Sequence variants of a minibinder against archaeal adenosylmethionine decarboxylase

The target is adenosylmethionine decarboxylase from Archaea: MNEAHGKHVYVDYVGFQPNQRSQDGRWILKILQNAVNKCGIREVHSHVEIFDGKHSPPGFAAVVLIDESHVSAHCYSDRGWLAIDAFTCGGHDPENIVDIIHEHLVSSSPNIIQMRRDTVNRFLHTRGIGTDEDRDSNQ

The starting design is a helical minibinder of 71 residues: SEAEDADVLESVSMADKAIANPVPNNLKFFIRSAKKRIKKVENPKMRKKLKKIYKRLKKAYKEAAAAEAAQ

Predicted starting complex, target first:
């Protein structure tokens, strides 16, 4: 497990009700960028896309590309659903990124409820290459 | 560093907001966050600020949890 090259944290929130509708996506992007910066990780690029409800439900998608992965947020504004992804490679700690994001979210949106938080190791190929003792036969 | 001190001060500010709108689970999160920062912070002045907010958070948590149980 500790031999994986990447780690991905998934967080699902309900009750996301910020009061700056058209600016909510930009506000969340700033929170992602701040968390990345505080963890000492280099931002490569960022973008937020606002959905007005014509082709997809109202909401937004925000992404911060980092060296060497990403941090992202996806929101269904009418439902108050917010999904956060933090994926890091090269030994950085996505748990800390998510903790900083959570700190900002609950201080500004105290009724938000975290419904799920999971961590998954990625790039496990260095552990599993060429050996059968690492395989999980209980499927 | 100035960046590390600014991070502590911002965290204290966010914890103050959580105390002002006390939700037990949110306060519990901030208690854990403050405890982690106290272990890592090198600046004694910042550690003192963190210890003060930690105590205030614990008091607010006990009061909020008691109020919730009474409802």
């Amino acid at each position: 497990m500790n031999e994986a090259h990447g780690k991905h944290v998934y967080v699902d929130y309900v009750g996301f009700q910020p009061n700056q509708r058209s600016q909510d996506g930009r506000w969340i992007l700033k929170i992602l960028q701040n968390a990345v910066n505080k963890c000492g990780i280099r931002e490569v690029h960022s973008h937020v896309e606002i959905f007005d409800g014509k082709h997809s439900p109202p909401g937004f998608a925000a992404v911060v590309l980092i060296d060497e992965s990403h941090v992202s947020a996806h929101c269904y504004s009418d439902r108050g659903w917010l999904a956060i992804d933090a994926f890091t490679c090269g030994g950085h700690d996505p748990e800390n990124i998510v903790d900083i994001i959570h700190e900002h979210l609950v201080s500004s949106s105290p009724n938000i409820i975290q419904m799920r938080r999971d961590t998954v190791n990625r790039f496990l190929h260095t552990r599993g290459i060429g050996t059968d003792e690492d395989r999980d036969s209980n499927q | 560093s100035e960046a590390e001190d600014a991070d502590v001060l911002e965290s204290v500010s966010m914890a103050d907001k959580a105390i002002a709108n006390p939700v037990p689970n949110n306060l519990k999160f901030f208690i854990r966050s403050a405890k982690k920062r106290i272990k890592k912070v090198e600046n004694p002045k910042m550690r003192k600020k963190l210890k003060k907010i930690y105590k205030r958070l614990k008091k607010a948590y006990k009061e909020a949890a008691a109020a919730e149980a009474a409802q």

The site centers on a target helix that carries the acidic Asp99 and Glu103 alongside His102, His104, Val106 and Ser107. Target Pro110 lies in the loop that follows, and Lys38 in another helix. The binder's first helix offers acidic side chains to Lys38, its second offers basic ones to Asp99 and Glu103, and both supply nonpolar packing. All the structures here, and all verdicts on whether a mutation helps or hurts binding, are computed rather than measured. Each round starts from the best variant so far, which I'll call the working design.

Round 1 combines N21V, in the loop after the binder's first helix, with F30V in its second helix, and is predicted to bind far worse. In the working design, Asn21 rests against target Pro110, and Phe30 covers target Glu103 and Val106. The variant has no reliable placement on the target, so its contacts can't be read. Valine lacks both the amide of asparagine and the reach of phenylalanine, and either loss could be responsible.

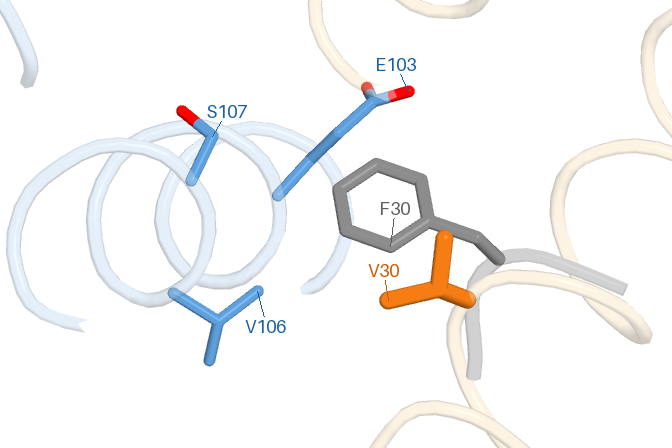
F30V overlaid on the earlier pose, with the old side chain gray, the new one orange, and target Glu103, Val106 and Ser107 blue. Each close-up shows one of several predicted models, with close polar atoms joined by dashes; only those that persist from model to model count as bonds in the text.

Round 2 makes K36R in the second helix, and predicted affinity decreases sharply. Binder Lys36 forms a salt bridge with target Asp99. Arginine keeps the positive charge, spread over a larger, flat group, yet the model no longer settles on a bound arrangement. The contacts don't explain so large a drop.

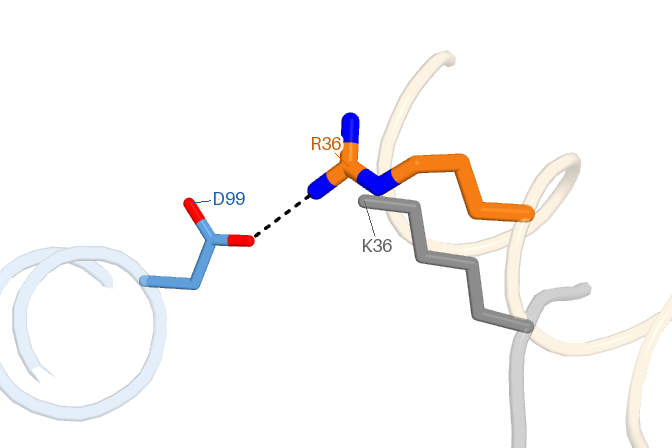
K36R beside target Asp99.

In round 3, M14H and F29T together are predicted to destabilize the complex severely. From the first helix, Met14 lies across target Glu103, His104 and Ser107, while Phe29 in the second leans on target His102 and Glu103. The variant's position is uncertain. Both mutations make a nonpolar contact residue more polar, which may cost packing, but their effects can't be separated.

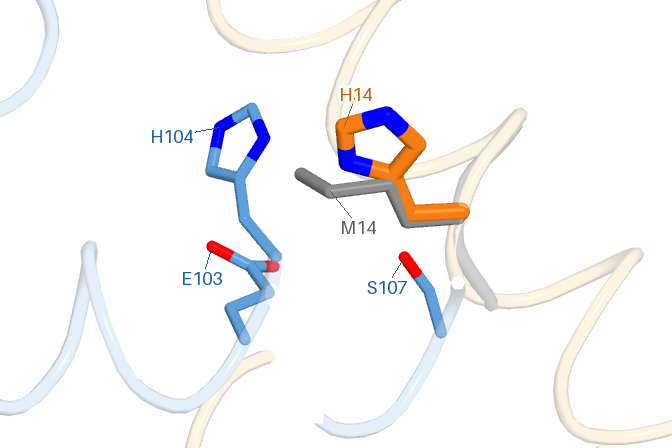
M14H overlaid on the earlier pose, near target Glu103, His104 and Ser107.

Round 4 tries F29R alone, which is predicted to weaken binding greatly. An arginine looks plausible next to the target's acidic residues, but no dependable complex emerges to show a salt bridge. Apparently a long, charged side chain is no substitute for the phenyl ring against target His102 and Glu103.

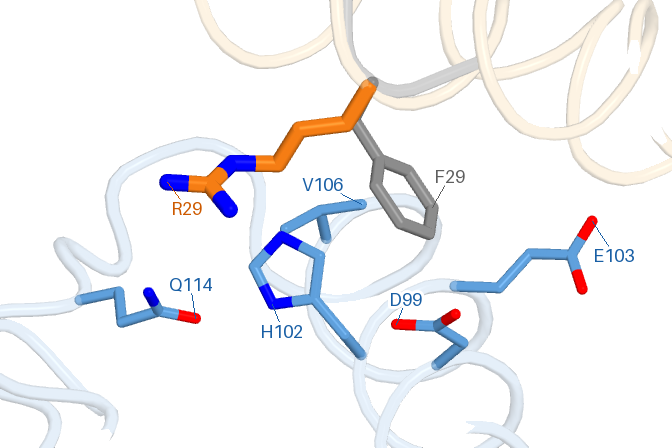
F29R overlaid on the earlier pose, with target Asp99, His102, Glu103, Val106 and Gln114.

With M14V in round 5, the design is predicted to bind much worse. Methionine is long and flexible enough to fit along target Glu103, His104 and Ser107. Valine is short, branches next to the backbone and is less comfortable in a helix. Lost reach or a less stable first helix could explain the result, though the docking is too doubtful to check.

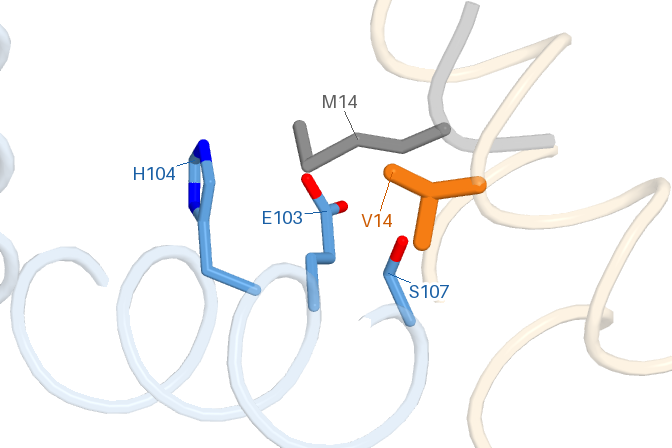
M14V next to target Glu103, His104 and Ser107.

Round 6 introduces K17M, one turn further along the first helix, and predicted affinity falls steeply. Binder Lys17 only grazes target Ser107, yet the methionine variant can't be placed with any confidence. The mutation keeps a long side chain and removes its charge, and that marginal contact gives little clue why it matters.

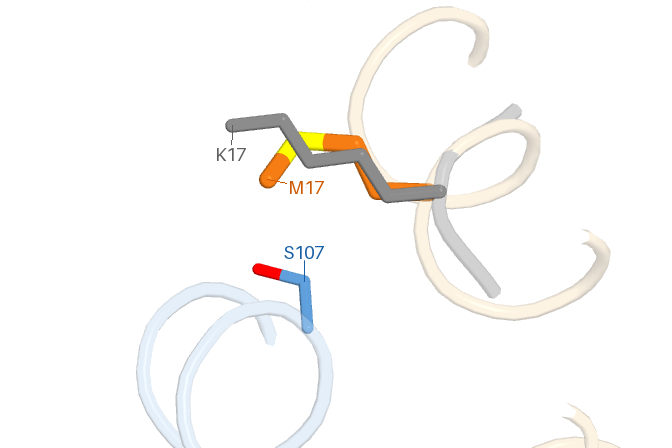
K17M near target Ser107.

K17L, in round 7, is predicted to destabilize the complex heavily. Leucine generally suits helices, but it too leaves the binding mode unresolved. Since both nonpolar replacements fare badly, the charge or polarity of Lys17 may contribute something beyond its light touch on target Ser107.

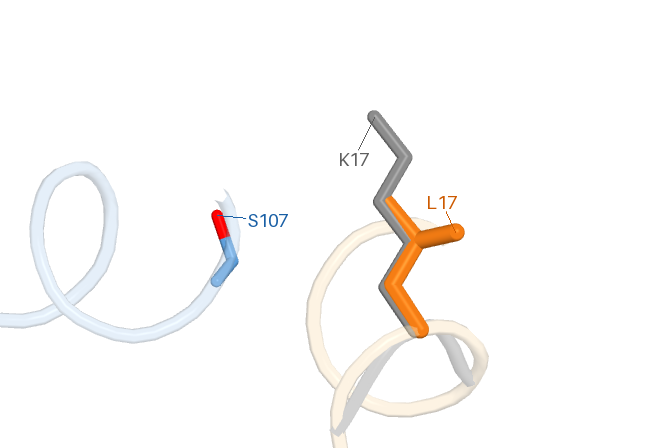
K17L overlaid on the earlier pose, beside target Ser107.

Round 8 tests F29Q, and the variant is predicted to bind far worse. Glutamine could in principle hydrogen bond to target His102 or Glu103, where the phenyl ring sits, but there is no trustworthy structure to show it. A neutral, flexible polar group seems to serve here no better than a charged one.

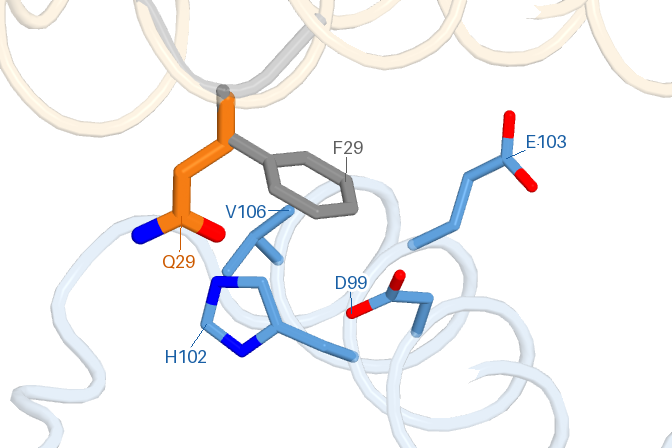
F29Q overlaid on the earlier pose, with target Asp99, His102, Glu103 and Val106.

Round 9 brings R37N in the second helix, with a large decrease in predicted affinity. Binder Arg37 makes a salt bridge to target Glu103. Asparagine is neutral and much shorter, so losing that pairing is a likely reason, although the variant's own contacts remain unknown.

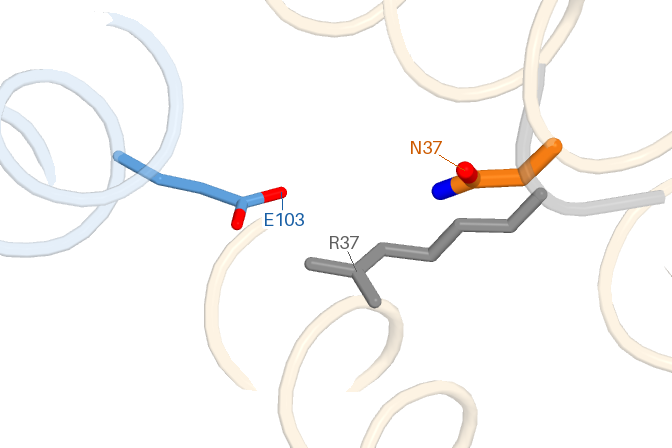
R37N beside target Glu103.

Round 10 pairs D7E with F30H and is predicted to weaken binding drastically. In the first helix, Asp7 forms a salt bridge with target Lys38, and glutamate keeps that charge on a longer arm. Histidine keeps a ring where Phe30 meets target Glu103 and Val106, but a smaller, more polar one. No convincing pose results, and neither mutation can be singled out.

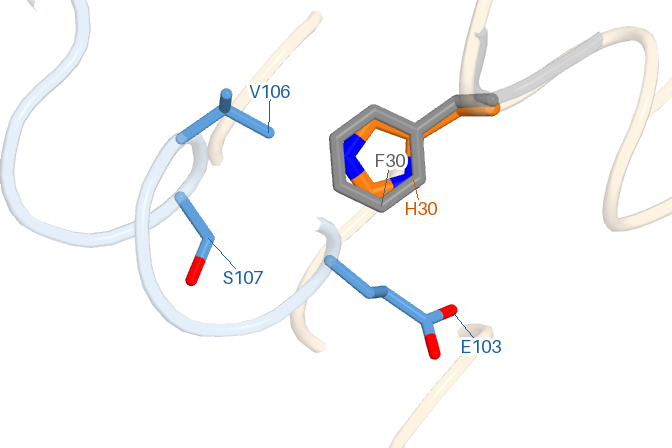
F30H overlaid on the earlier pose, near target Glu103, Val106 and Ser107.

N26S and F29H make up round 11, and predicted affinity drops a long way. Early in the second helix, Asn26 contacts target Val106 and hydrogen bonds to the backbone of target Pro110. Serine may be too short to do the same, and histidine may not reproduce the packing of Phe29. With both changed and the complex poorly defined, these remain guesses. The working design is still the starting sequence.

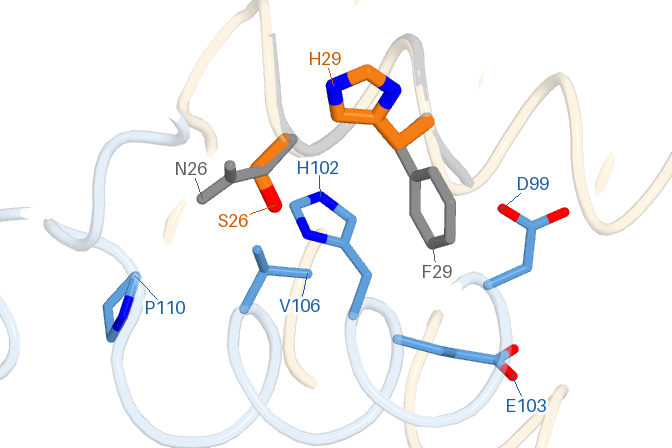
N26S and F29H overlaid on the earlier pose, with target Asp99, His102, Glu103, Val106 and Pro110.

Round 12 tests F29P, and the variant is predicted to bind far better. Pro29 keeps the contact with target His102 and gives up the one with Glu103, while its neighbors rearrange. Binder Asn25 gains hydrogen bonding to Gln114 on a target strand, involving the backbone of each residue. Binder Asn21 trades its packing against target Pro110 for a hydrogen bond to that residue's backbone, and binder Asn26 loses its own bond there.

Proline is compact and restricts the backbone. My inference is that it reshapes or repositions the start of the second helix so that it can meet the target strand, which would explain why the other replacements for phenylalanine bring no such gain. F29P enters the working design.

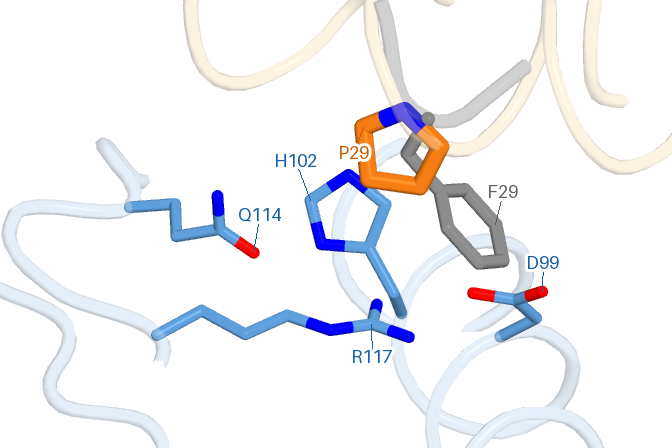
F29P with the old binder overlaid on the variant's pose, near target Asp99, His102, Gln114 and Arg117.

Round 13 combines V23N with R47K and is predicted to strengthen binding. Binder position 23, in the loop, just brushes target Ile113 as either valine or asparagine. Position 47, in the third helix, has no persistent contact with the target before or after. The contacts don't account for the gain or show which mutation supplies it, and both are carried forward.

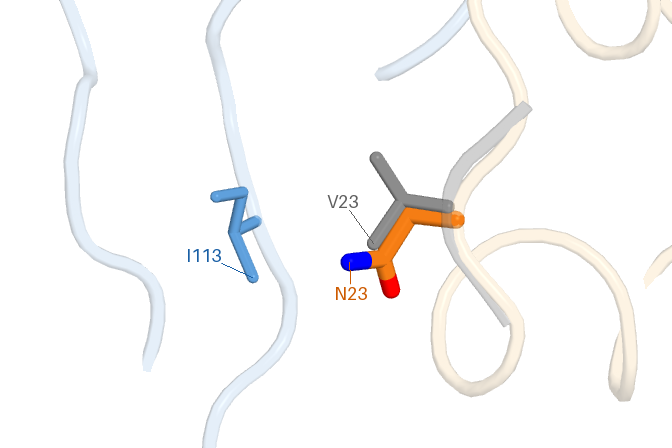
V23N next to target Ile113.

Round 14 makes K36R on this background, and predicted affinity increases. Arg36 retains the salt bridge to target Asp99 and also packs against and hydrogen bonds to target Asn96. Its broad guanidinium group is well suited to engaging neighboring polar residues at once. The same mutation is strongly unfavorable in round 2, so its value depends on the intervening changes, plausibly on how the helix sits with Pro29. The working design takes K36R.

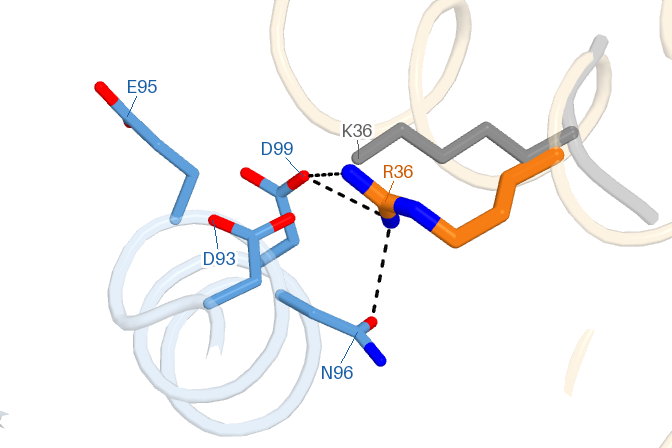
K36R with target Asp93, Glu95, Asn96 and Asp99.

In round 15, M14Y is predicted to destabilize the complex greatly. Tyr14 lies against the same target residues as methionine, namely Glu103, His104 and Ser107, so no lost partner explains the drop. Taken with the valine and histidine variants, this suggests that the patch prefers a flexible, unbranched side chain to a ring or a short branch. Met14 stays.

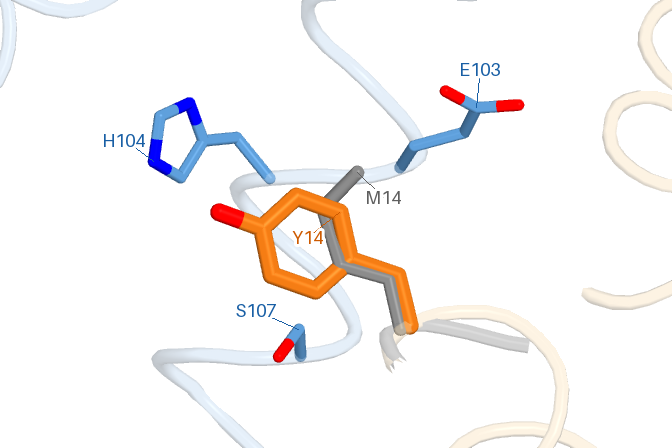
M14Y against target Glu103, His104 and Ser107.

Round 16 applies P29F and R36K, and the result is predicted to bind much worse. These reversions remove the proline at target His102 and the arginine spanning target Asn96 and Asp99, and the binder's placement becomes unreliable again. This agrees with rounds 12 and 14, and shows that V23N and R47K alone aren't enough to define the modelled complex.

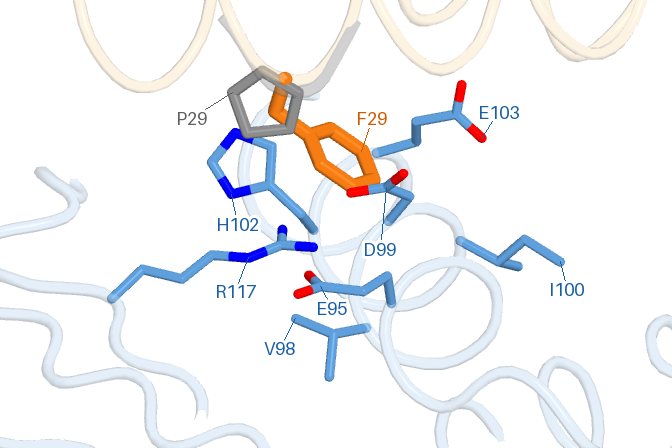
P29F overlaid on the earlier pose, with target residues including Asp99, His102, Glu103 and Arg117.

Round 17 tries F30Y, which is predicted to weaken binding. Tyr30 keeps the ring's packing with target His102, Glu103 and Val106, and adds hydrogen bonds to the target backbone at Glu103 and Ser107. Binder Pro29 and Arg32 gain packing against target Asp99, and binder Arg36 gains a salt bridge to target Asp93. However, the hydrogen bonds from binder Ser33 to target Glu103 and from Arg36 to target Asn96 disappear. Accommodating the hydroxyl may shift the helix at a cost that the new contacts don't repay, and Phe30 is retained.

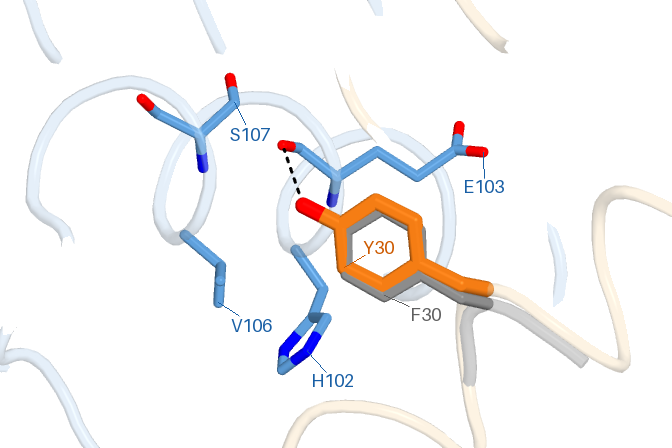
F30Y with target His102, Glu103, Val106 and Ser107.

The best design overall is the one from round 14, which carries V23N, F29P, K36R and R47K and is predicted to bind far better than the start. Its sequence is: SEAEDADVLESVSMADKAIANPNPNNLKPFIRSAKRRIKKVENPKMKKKLKKIYKRLKKAYKEAAAAEAAQ

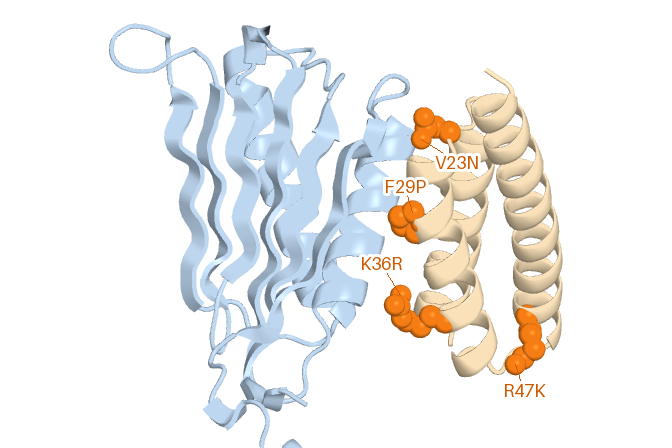
The whole final complex, with the target pale blue, the binder pale orange and the side chains that differ from the start as orange spheres.

For this target, the predictions favor nonpolar packing along the helix from His102 to Ser107, bordered by complementary charges. The packing comes from a flexible methionine at binder position 14, a plain phenyl ring at 30 and a compact proline at 29, the single mutation with the largest predicted benefit. Binder Arg32 and Arg36 pair with target Asp99, although Arg32 also sits near the like charge of target Arg117. Binder Arg37 and Ser33 engage target Glu103, while binder Asp7 and Glu10 pair with target Lys38.

The favored pose also uses short polar residues along the target's loop and strand. Binder Asn21 hydrogen bonds to the backbone of target Pro110, Asn25 to that of Gln114, and Asn26 to those of Ile112 and Gln114. These roles come from the modelled structure, as none of these asparagines is tested alone.

On the binder, the predictions argue against valine or tyrosine at 14, methionine or leucine in place of Lys17, phenylalanine, arginine or glutamine at 29, tyrosine at 30 and asparagine at 37. They favor arginine at 36 only in the background containing Pro29, Asn23 and Lys47, so a rejected mutation can be worth retesting once the pose has changed.